Target, a DUF4276 family protein from Pseudomonadota: MVKVGFIVEGETEKIIIQSSKFRNFLQNYGYELLDPVIDATGGGNLLPKNIQQYIDRIQINQPDKIFVLTDLENDTSSETLRKRISHPDIEVVFIAVKAIEAWFLADTQAMVKFLRTDDFIEQFPEQTPDKPWDRIKEIINQLNVRGAGSKVILAKRMIKHYEFSIENSANHPHCPSAKEFIDYFRE

Starting design, a 67-residue minibinder: QDYLDLSDLELYDRLTDEVFRAFKAAGGSSEDDMSWEENEELYNDIEAALDRALSERDREYRARRRQ

Predicted complex (target, then binder):
């Protein structure tokens, strides 16, 4: 088993990465997720001068590989963001294009359960006009359904009640950031 | 009706609707007007109610199977 550690931008990412479904996915491909997943509490804390403290914490558990998961948001390119965050002990910087909530929009089955409707699809989850979170709230208002809660609450509900998985997001025809993330571990 | 027949998702949806209905009947804000603290407390209450309901369902299910 290849031991892997994760440093993530926020609590939503931490919840998704620590989920049972993702741990099982990693285990099936020969990886063991080490605890804890480190929540950097914002993308600025992933910069090289700040990230060393999180790398030092993860290194205590002697991981074979260290990964970062962060949101692209309004940055100009994934390449620029990867260069900005780069560190010799980081194996890959994974990027959720637009934001991690785009991966919820990309999991059609989970969204269908959440919205209690059978005709939902978000065709381009990574190309919402505003933030993916705002798109989720817009859908709720248009369908006049129960709300999402906070970002953290929605993540917990998606994992616990709606069978969300990053694998489902990766199967979406137009969510390449999730597909790239999943395909890395399938090598 | 008989919660032994409900899936976990169906039970969660039922409890969510009941908790929101009771909250609104007591004069609670709409979810869009709610503070984030109120929102998290409400959903934590739903999770606690679900945990109790699942425990009761499991106990009753085992009791019926022993007959």
């Amino acid at each position: 088993m290849v031991k892997v550690g994760f440093i993530v931008e926020g609590e939503t990412e931490k919840i998704i990465i620590q989920s049972s479904k993702f741990r099982n996915f990693l285990q099936n491909y020969g990886y063991e997720l080490l605890d804890p997943v480190i929540d950097a509490t914002g993308g600025g804390n992933l910069l090289p001068k700040n990230i060393q403290q999180y790398i030092d914490r993860i290194q205590i558990n002697q991981p074979d590989k260290i990964f970062v998961l962060t949101d692209l948001e309004n940055d100009t390119s994934s390449e620029t963001l990867r260069k900005r965050i780069s560190h010799p002990d980081i194996e890959v910087v994974f990027i959720a294009v637009k934001a991690i909530e785009a991966w919820f929009l990309a999991d059609t089955q989970a969204m269908v359960k959440f919205l209690r409707t059978d005709d939902f699809i978000e065709q381009f989850p990574e190309q919402t006009p505003d933030k993916p979170w705002d798109r989720i709230k817009e859908i709720i208002n248009q369908l006049n359904v129960r709300g999402a809660g906070s970002k953290v609450i929605l993540a917990k509900r998606m994992i616990k009640h709606y069978e969300f998985s990053i694998e489902n997001s990766a199967n979406h025809p137009h969510c390449p950031s999730a597909k790239e993330f999943i395909d890395y571990f399938r090598e | 009706q008989d919660y032994l027949d409900l899936s976990d998702l169906e039970l969660y949806d039922r409890l969510t609707d009941e908790v929101f209905r009771a909250f609104k009947a007591a004069g609670g804000s709409s979810e869009d007007d709610m503070s984030w603290e109120e929102n998290e407390e409400l959903y934590n209450d739903i999770e606690a109610a679900l945990d109790r309901a699942l425990s009761e369902r499991d106990r009753e299910y085992r009791a019926r199977r022993r007959q």

The site on the target is strongly basic. Its helices supply Lys113, Ile153, Arg157, Lys160 and His161, and its loops supply Arg116, Tyr162 and the stretch from Arg146 to Gly149. All structures and binding outcomes here are computed predictions, not measurements.

On the binder's first helix, Leu9 lies against target Lys113 and Tyr162, Tyr12 hydrogen bonds to Arg157, and Asp13 and Asp17 pair with Arg146 and Arg116, respectively. The binder's loop residue Glu31 reaches the backbone of target Gly147 and Gly149. On the second helix, binder Glu40 and Tyr43 meet target Ile153, while Glu47 engages Lys160 and His161.

Trial 1 makes L50Y, and the result is a far better predicted binder than the start. Leu50, on the second helix, only grazes target His161, whereas tyrosine rests against both Lys160 and His161. The larger ring probably covers surface that leucine cannot reach. Elsewhere, binder Asp13 switches its salt bridge from target Arg146 to Arg116, and binder Asp17 gains one with Arg146. This variant becomes the current lead.

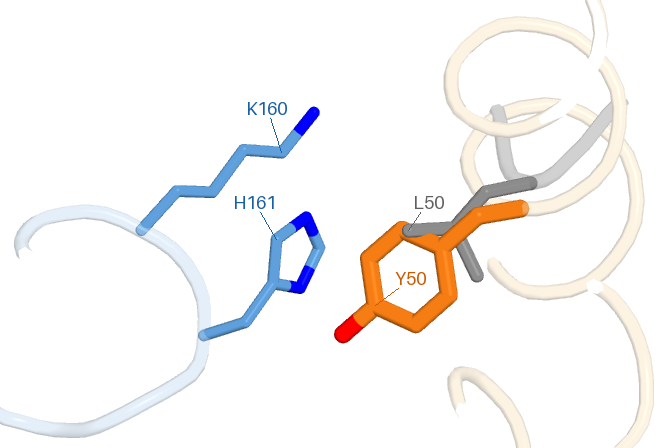
L50Y beside target Lys160 and His161, with the old side chain in gray, the new one in orange and target residues in blue. These views use one predicted model apiece and draw its polar contacts as dashes; the text counts only contacts that most of the models share.

Trial 2, F20E/Y43D, comes out far behind the current lead in the prediction. On the first helix, position 20 trades packing against target Arg146 for a salt bridge to it. Binder Tyr43 hydrogen bonds to the target's Gly147 backbone and lies across Gly149, Ile153 and Arg157; aspartate keeps the Ile153 contact and pairs with Arg157, but loses the glycines. Matching charges seem a poor substitute for aromatic packing here, although the loss cannot be assigned to either mutation alone.

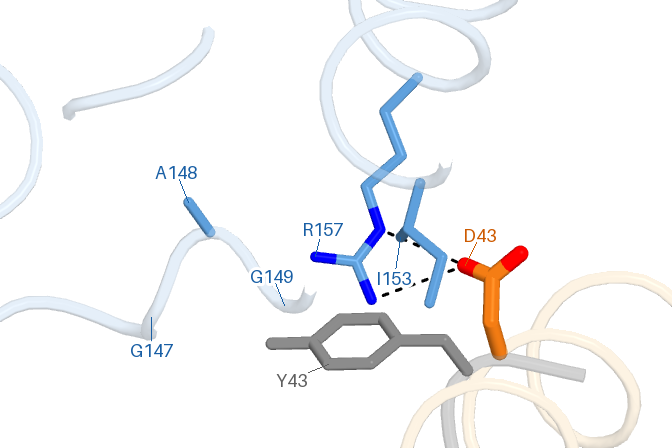
Y43D with target Gly147, Ala148, Gly149, Ile153 and Arg157.

Trial 3 tests Y12M/D51L, which is predicted to weaken binding greatly. In the current lead, Tyr12 hydrogen bonds to target Arg157 and nestles against His161 and Tyr162, while Asp51 on the second helix forms a salt bridge with target Lys160. The variant cannot be placed reliably, so its contacts are unknown. Methionine lacks the ring and hydroxyl, leucine lacks the charge, and either could matter.

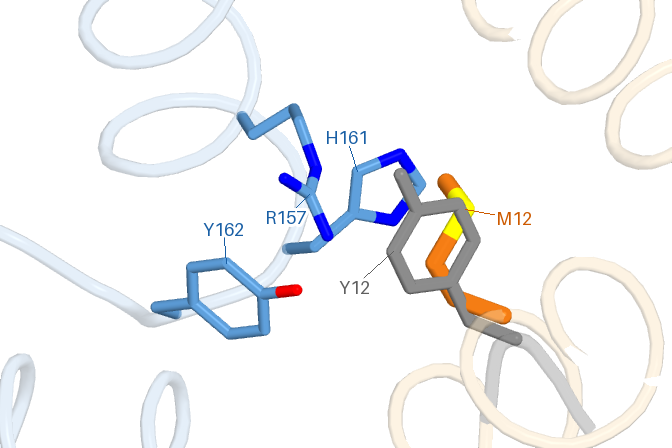
Y12M overlaid on the current lead's pose, near target Arg157, His161 and Tyr162.

In trial 4, E31S/Y43Q gives a much poorer predicted binder. Ser31 hydrogen bonds to the target backbone at Gly149, where glutamate uses Gly147, and Gln43 leaves tyrosine's partners for target Lys156. The binder shifts, and its Asp17 and Asp51 lose their salt bridges. One or both original side chains may therefore help hold the whole binder in register.

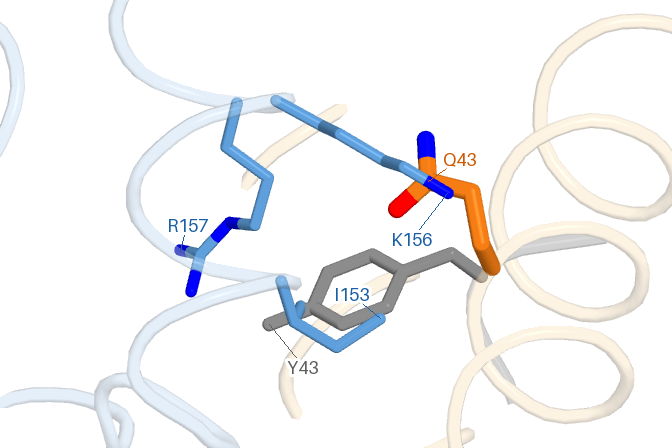
Y43Q with target Ile153, Lys156 and Arg157, the old binder superimposed on the new pose.

Trial 5, F20R, is expected to reduce affinity sharply. Binder Phe20 normally leans on target Arg146, and with arginine in its place no dependable binding arrangement emerges. An aromatic face is a good partner for an arginine, whereas another positive charge would tend to repel it. Because this mutation comes alone, it shows that position 20 matters in its own right.

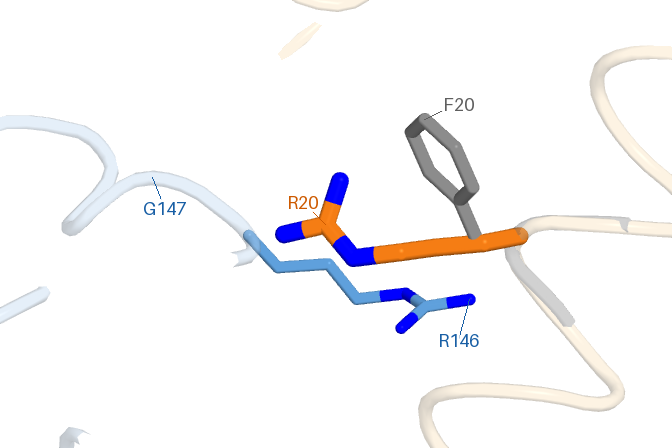
F20R placed on the current lead's pose, next to target Arg146 and Gly147.

Trial 6 makes Y12Q and comes out well behind in the prediction. How this variant sits on the target is uncertain. Glutamine could in principle hydrogen bond to target Arg157 as tyrosine does, but it has no ring to lay against His161 and Tyr162. Polarity alone appears insufficient at this position.

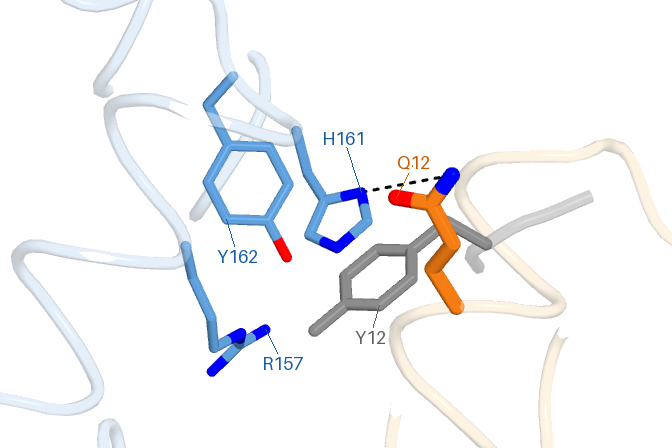
Y12Q with target Arg157, His161 and Tyr162.

Trial 7, Y12K, is a far poorer predicted binder than the current lead. Again there is no trustworthy placement to read contacts from. A lysine near target Arg157 may be repelled, but neutral glutamine also does badly, so the simplest shared explanation is the missing tyrosine, with its combination of packing and hydrogen bonding.

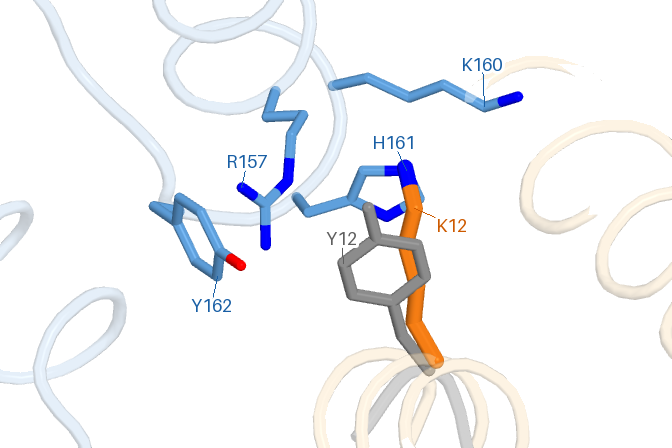
Y12K overlaid on the current lead's pose, with target Arg157, Lys160, His161 and Tyr162.

Trial 8 tests D13N, which is predicted to strengthen binding. Binder Asp13 lies against target Arg116 and forms a salt bridge with it. Asparagine keeps the packing, gives up the salt bridge and hydrogen bonds to Arg116 through its own backbone. The charge may be dispensable because binder Asp17 already pairs with that arginine, but the contacts do not clearly explain the gain. The current lead now carries L50Y/D13N.

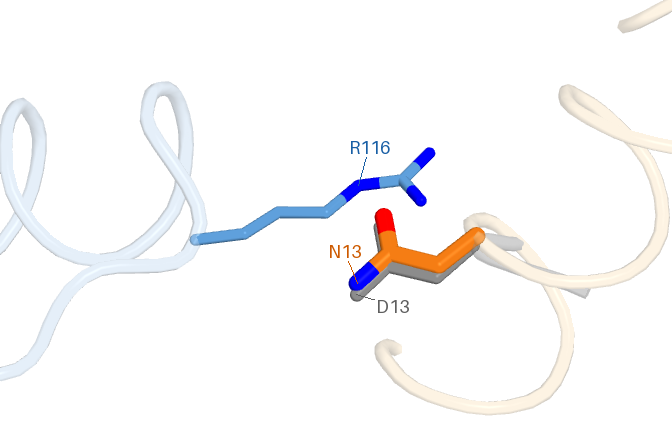
D13N beside target Arg116.

In trial 9, E31P is expected to reduce affinity. Binder Glu31 hydrogen bonds to the backbone of target Gly147, which proline only brushes. The lost bond is a plausible cause, and proline may also restrict the shape of the binder's loop.

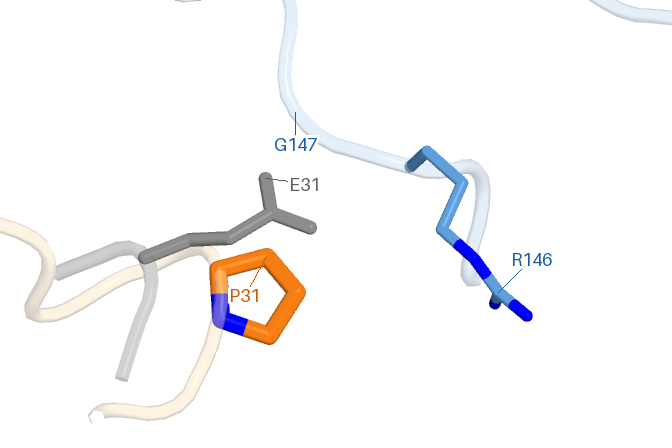
E31P with target Arg146 and Gly147.

Trial 10, E47K/Y50S, falls far behind in the prediction. Both original residues serve the same patch: Glu47 forms a salt bridge with target Lys160 and a hydrogen bond with His161, and Tyr50 packs against that pair. The variant finds no convincing position on the target. Charge reversal beside Lys160 and removal of the ring are both reasonable suspects, and this trial does not separate them.

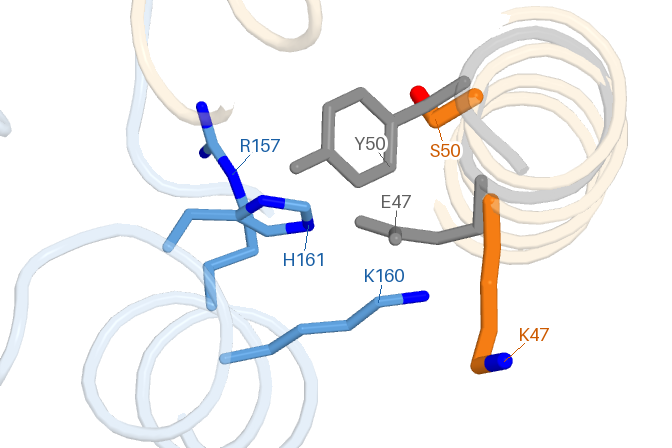
E47K/Y50S laid onto the current lead's pose, with target Arg157, Lys160 and His161.

Trial 11 makes N39H and leaves predicted binding about the same. Asn39, on the second helix, skims target Gly149, Ser150 and Ile153. Histidine sits more firmly on Gly149, but binder Tyr43 loses its contact there and Glu31 loses its hydrogen bond to target Gly147. These changes may cancel out. The current lead keeps Asn39.

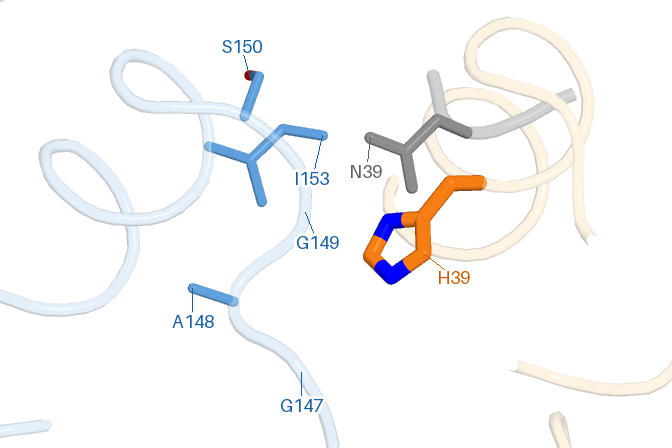
N39H with target Gly147 through Ser150 and Ile153.

Trial 12, E31I/Y50E, is predicted to weaken binding by a wide margin. The modelled complex is too uncertain to interpret. Isoleucine's side chain cannot reproduce Glu31's hydrogen bond to target Gly147, and glutamate at position 50 removes the ring that covers target Lys160 and His161. Any attraction between the new acid and Lys160 is apparently too little to rescue the pair.

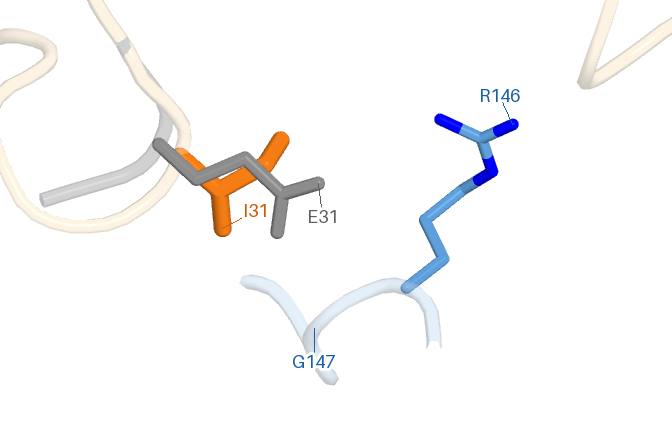
E31I superimposed on the current lead's pose, near target Arg146 and Gly147.

In trial 13, E47L yields a much poorer predicted binder. The salt bridge to target Lys160 and the hydrogen bond to His161 disappear, and the binder adopts a different pose in which Leu47 makes only glancing contact with target Arg116. Since binder Tyr50 is still present, packing alone does not seem to hold this patch; Glu47's polar contacts probably help set the orientation.

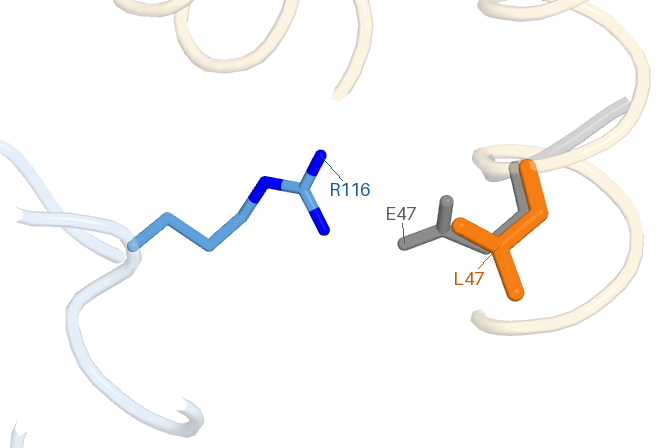
E47L near target Arg116, with the old binder laid onto the new pose.

Trial 14 tests D17I, which is expected to reduce affinity substantially. Binder Asp17 forms salt bridges with target Arg116 and Arg146, while isoleucine scarcely reaches Arg116. With position 13 already neutral, the mutation likely leaves these arginines without an acidic partner.

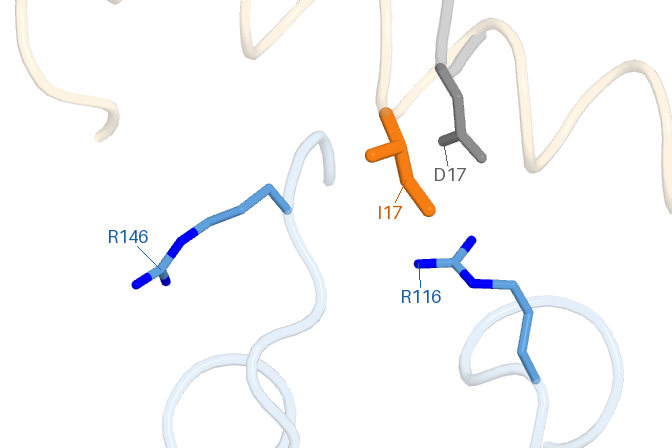
D17I with target Arg116 and Arg146.

Trial 15, N13D/E31T, comes out behind in the prediction. The restored Asp13 keeps its packing and backbone hydrogen bond with target Arg116 and forms salt bridges with Arg116 and Arg146, but binder Asp17 loses its own bridge to Arg146. The acids may be competing for the same partners. Thr31, meanwhile, replaces the hydrogen bond to target Gly147 with a faint touch. The result agrees with trials 8 and 9, though each mutation's share is unknown.

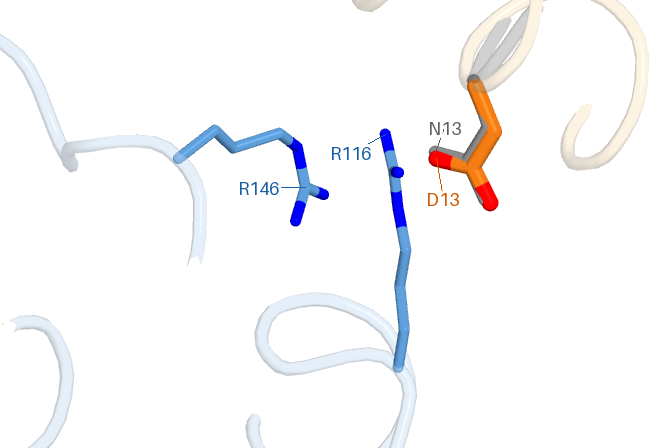
N13D beside target Arg116 and Arg146.

Trial 16 makes N39K/Y61R and is expected to enhance affinity. Where Asn39 only skims the target, Lys39 packs against Gly149 and hydrogen bonds to its backbone. Binder Glu31 also gains packing on target Gly147 and a hydrogen bond to the Gly149 backbone. Position 61, farther along the second helix, has no persistent target contact as either tyrosine or arginine. The contacts suggest a closer fit around the target loop, but neither mutation is tested alone, so an indirect contribution from Arg61 remains possible. Both are carried forward.

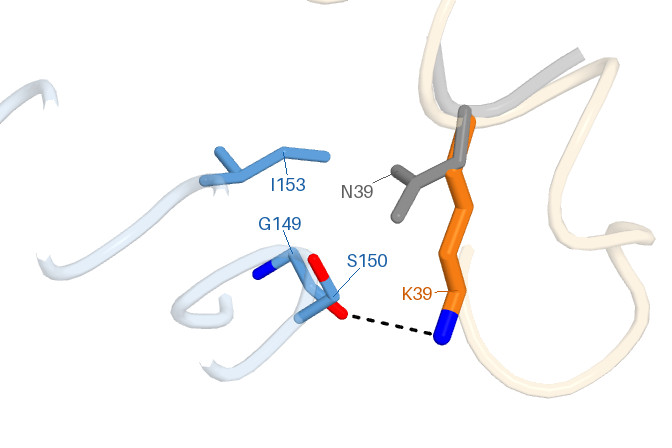
N39K with target Gly149, Ser150 and Ile153.

The best design overall carries D13N/N39K/L50Y/Y61R and is a far better predicted binder than the start, with a confidently modelled interface. Its sequence is: QDYLDLSDLELYNRLTDEVFRAFKAAGGSSEDDMSWEEKEELYNDIEAAYDRALSERDRERRARRRQ

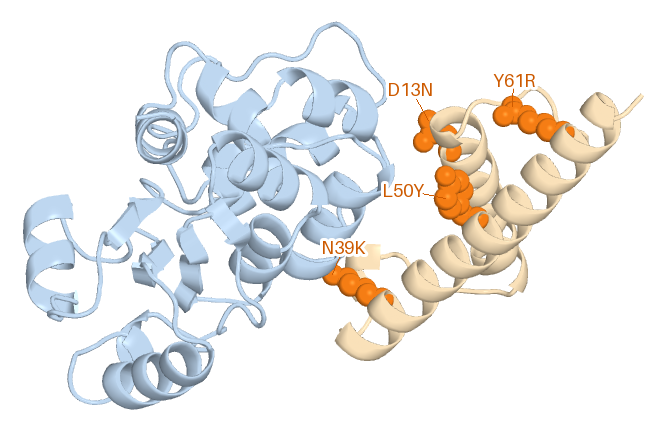
The whole final complex, with the target in pale blue, the binder in pale orange and side chains that differ from the start as orange spheres.

For this target, the predictions favor aromatic rings against the basic side chains, supported by a few well-placed acids. On the binder, that means tyrosine at 12 for target Arg157, His161 and Tyr162, phenylalanine at 20 for Arg146, and tyrosine at 50 for Lys160 and His161. Binder Tyr43 also looks worth keeping, though it is only changed alongside other residues. The best-supported acids are binder Asp17, facing target Arg116 and Arg146, and binder Glu47, facing Lys160 and His161. Binder Leu9 and Asp51 contribute contacts but have no separate test.

At the target's Gly147 to Gly149 loop, the predictions favor long polar side chains that reach the backbone: binder Glu31 and, more tentatively, Lys39. They disfavor swapping the interface rings for polar or charged residues, replacing the key acids with hydrophobic ones, and putting positive charge at binder positions 12 or 20. Nor do they reward adding acid simply because the site is basic: at binder position 13, neutral asparagine is preferred to aspartate.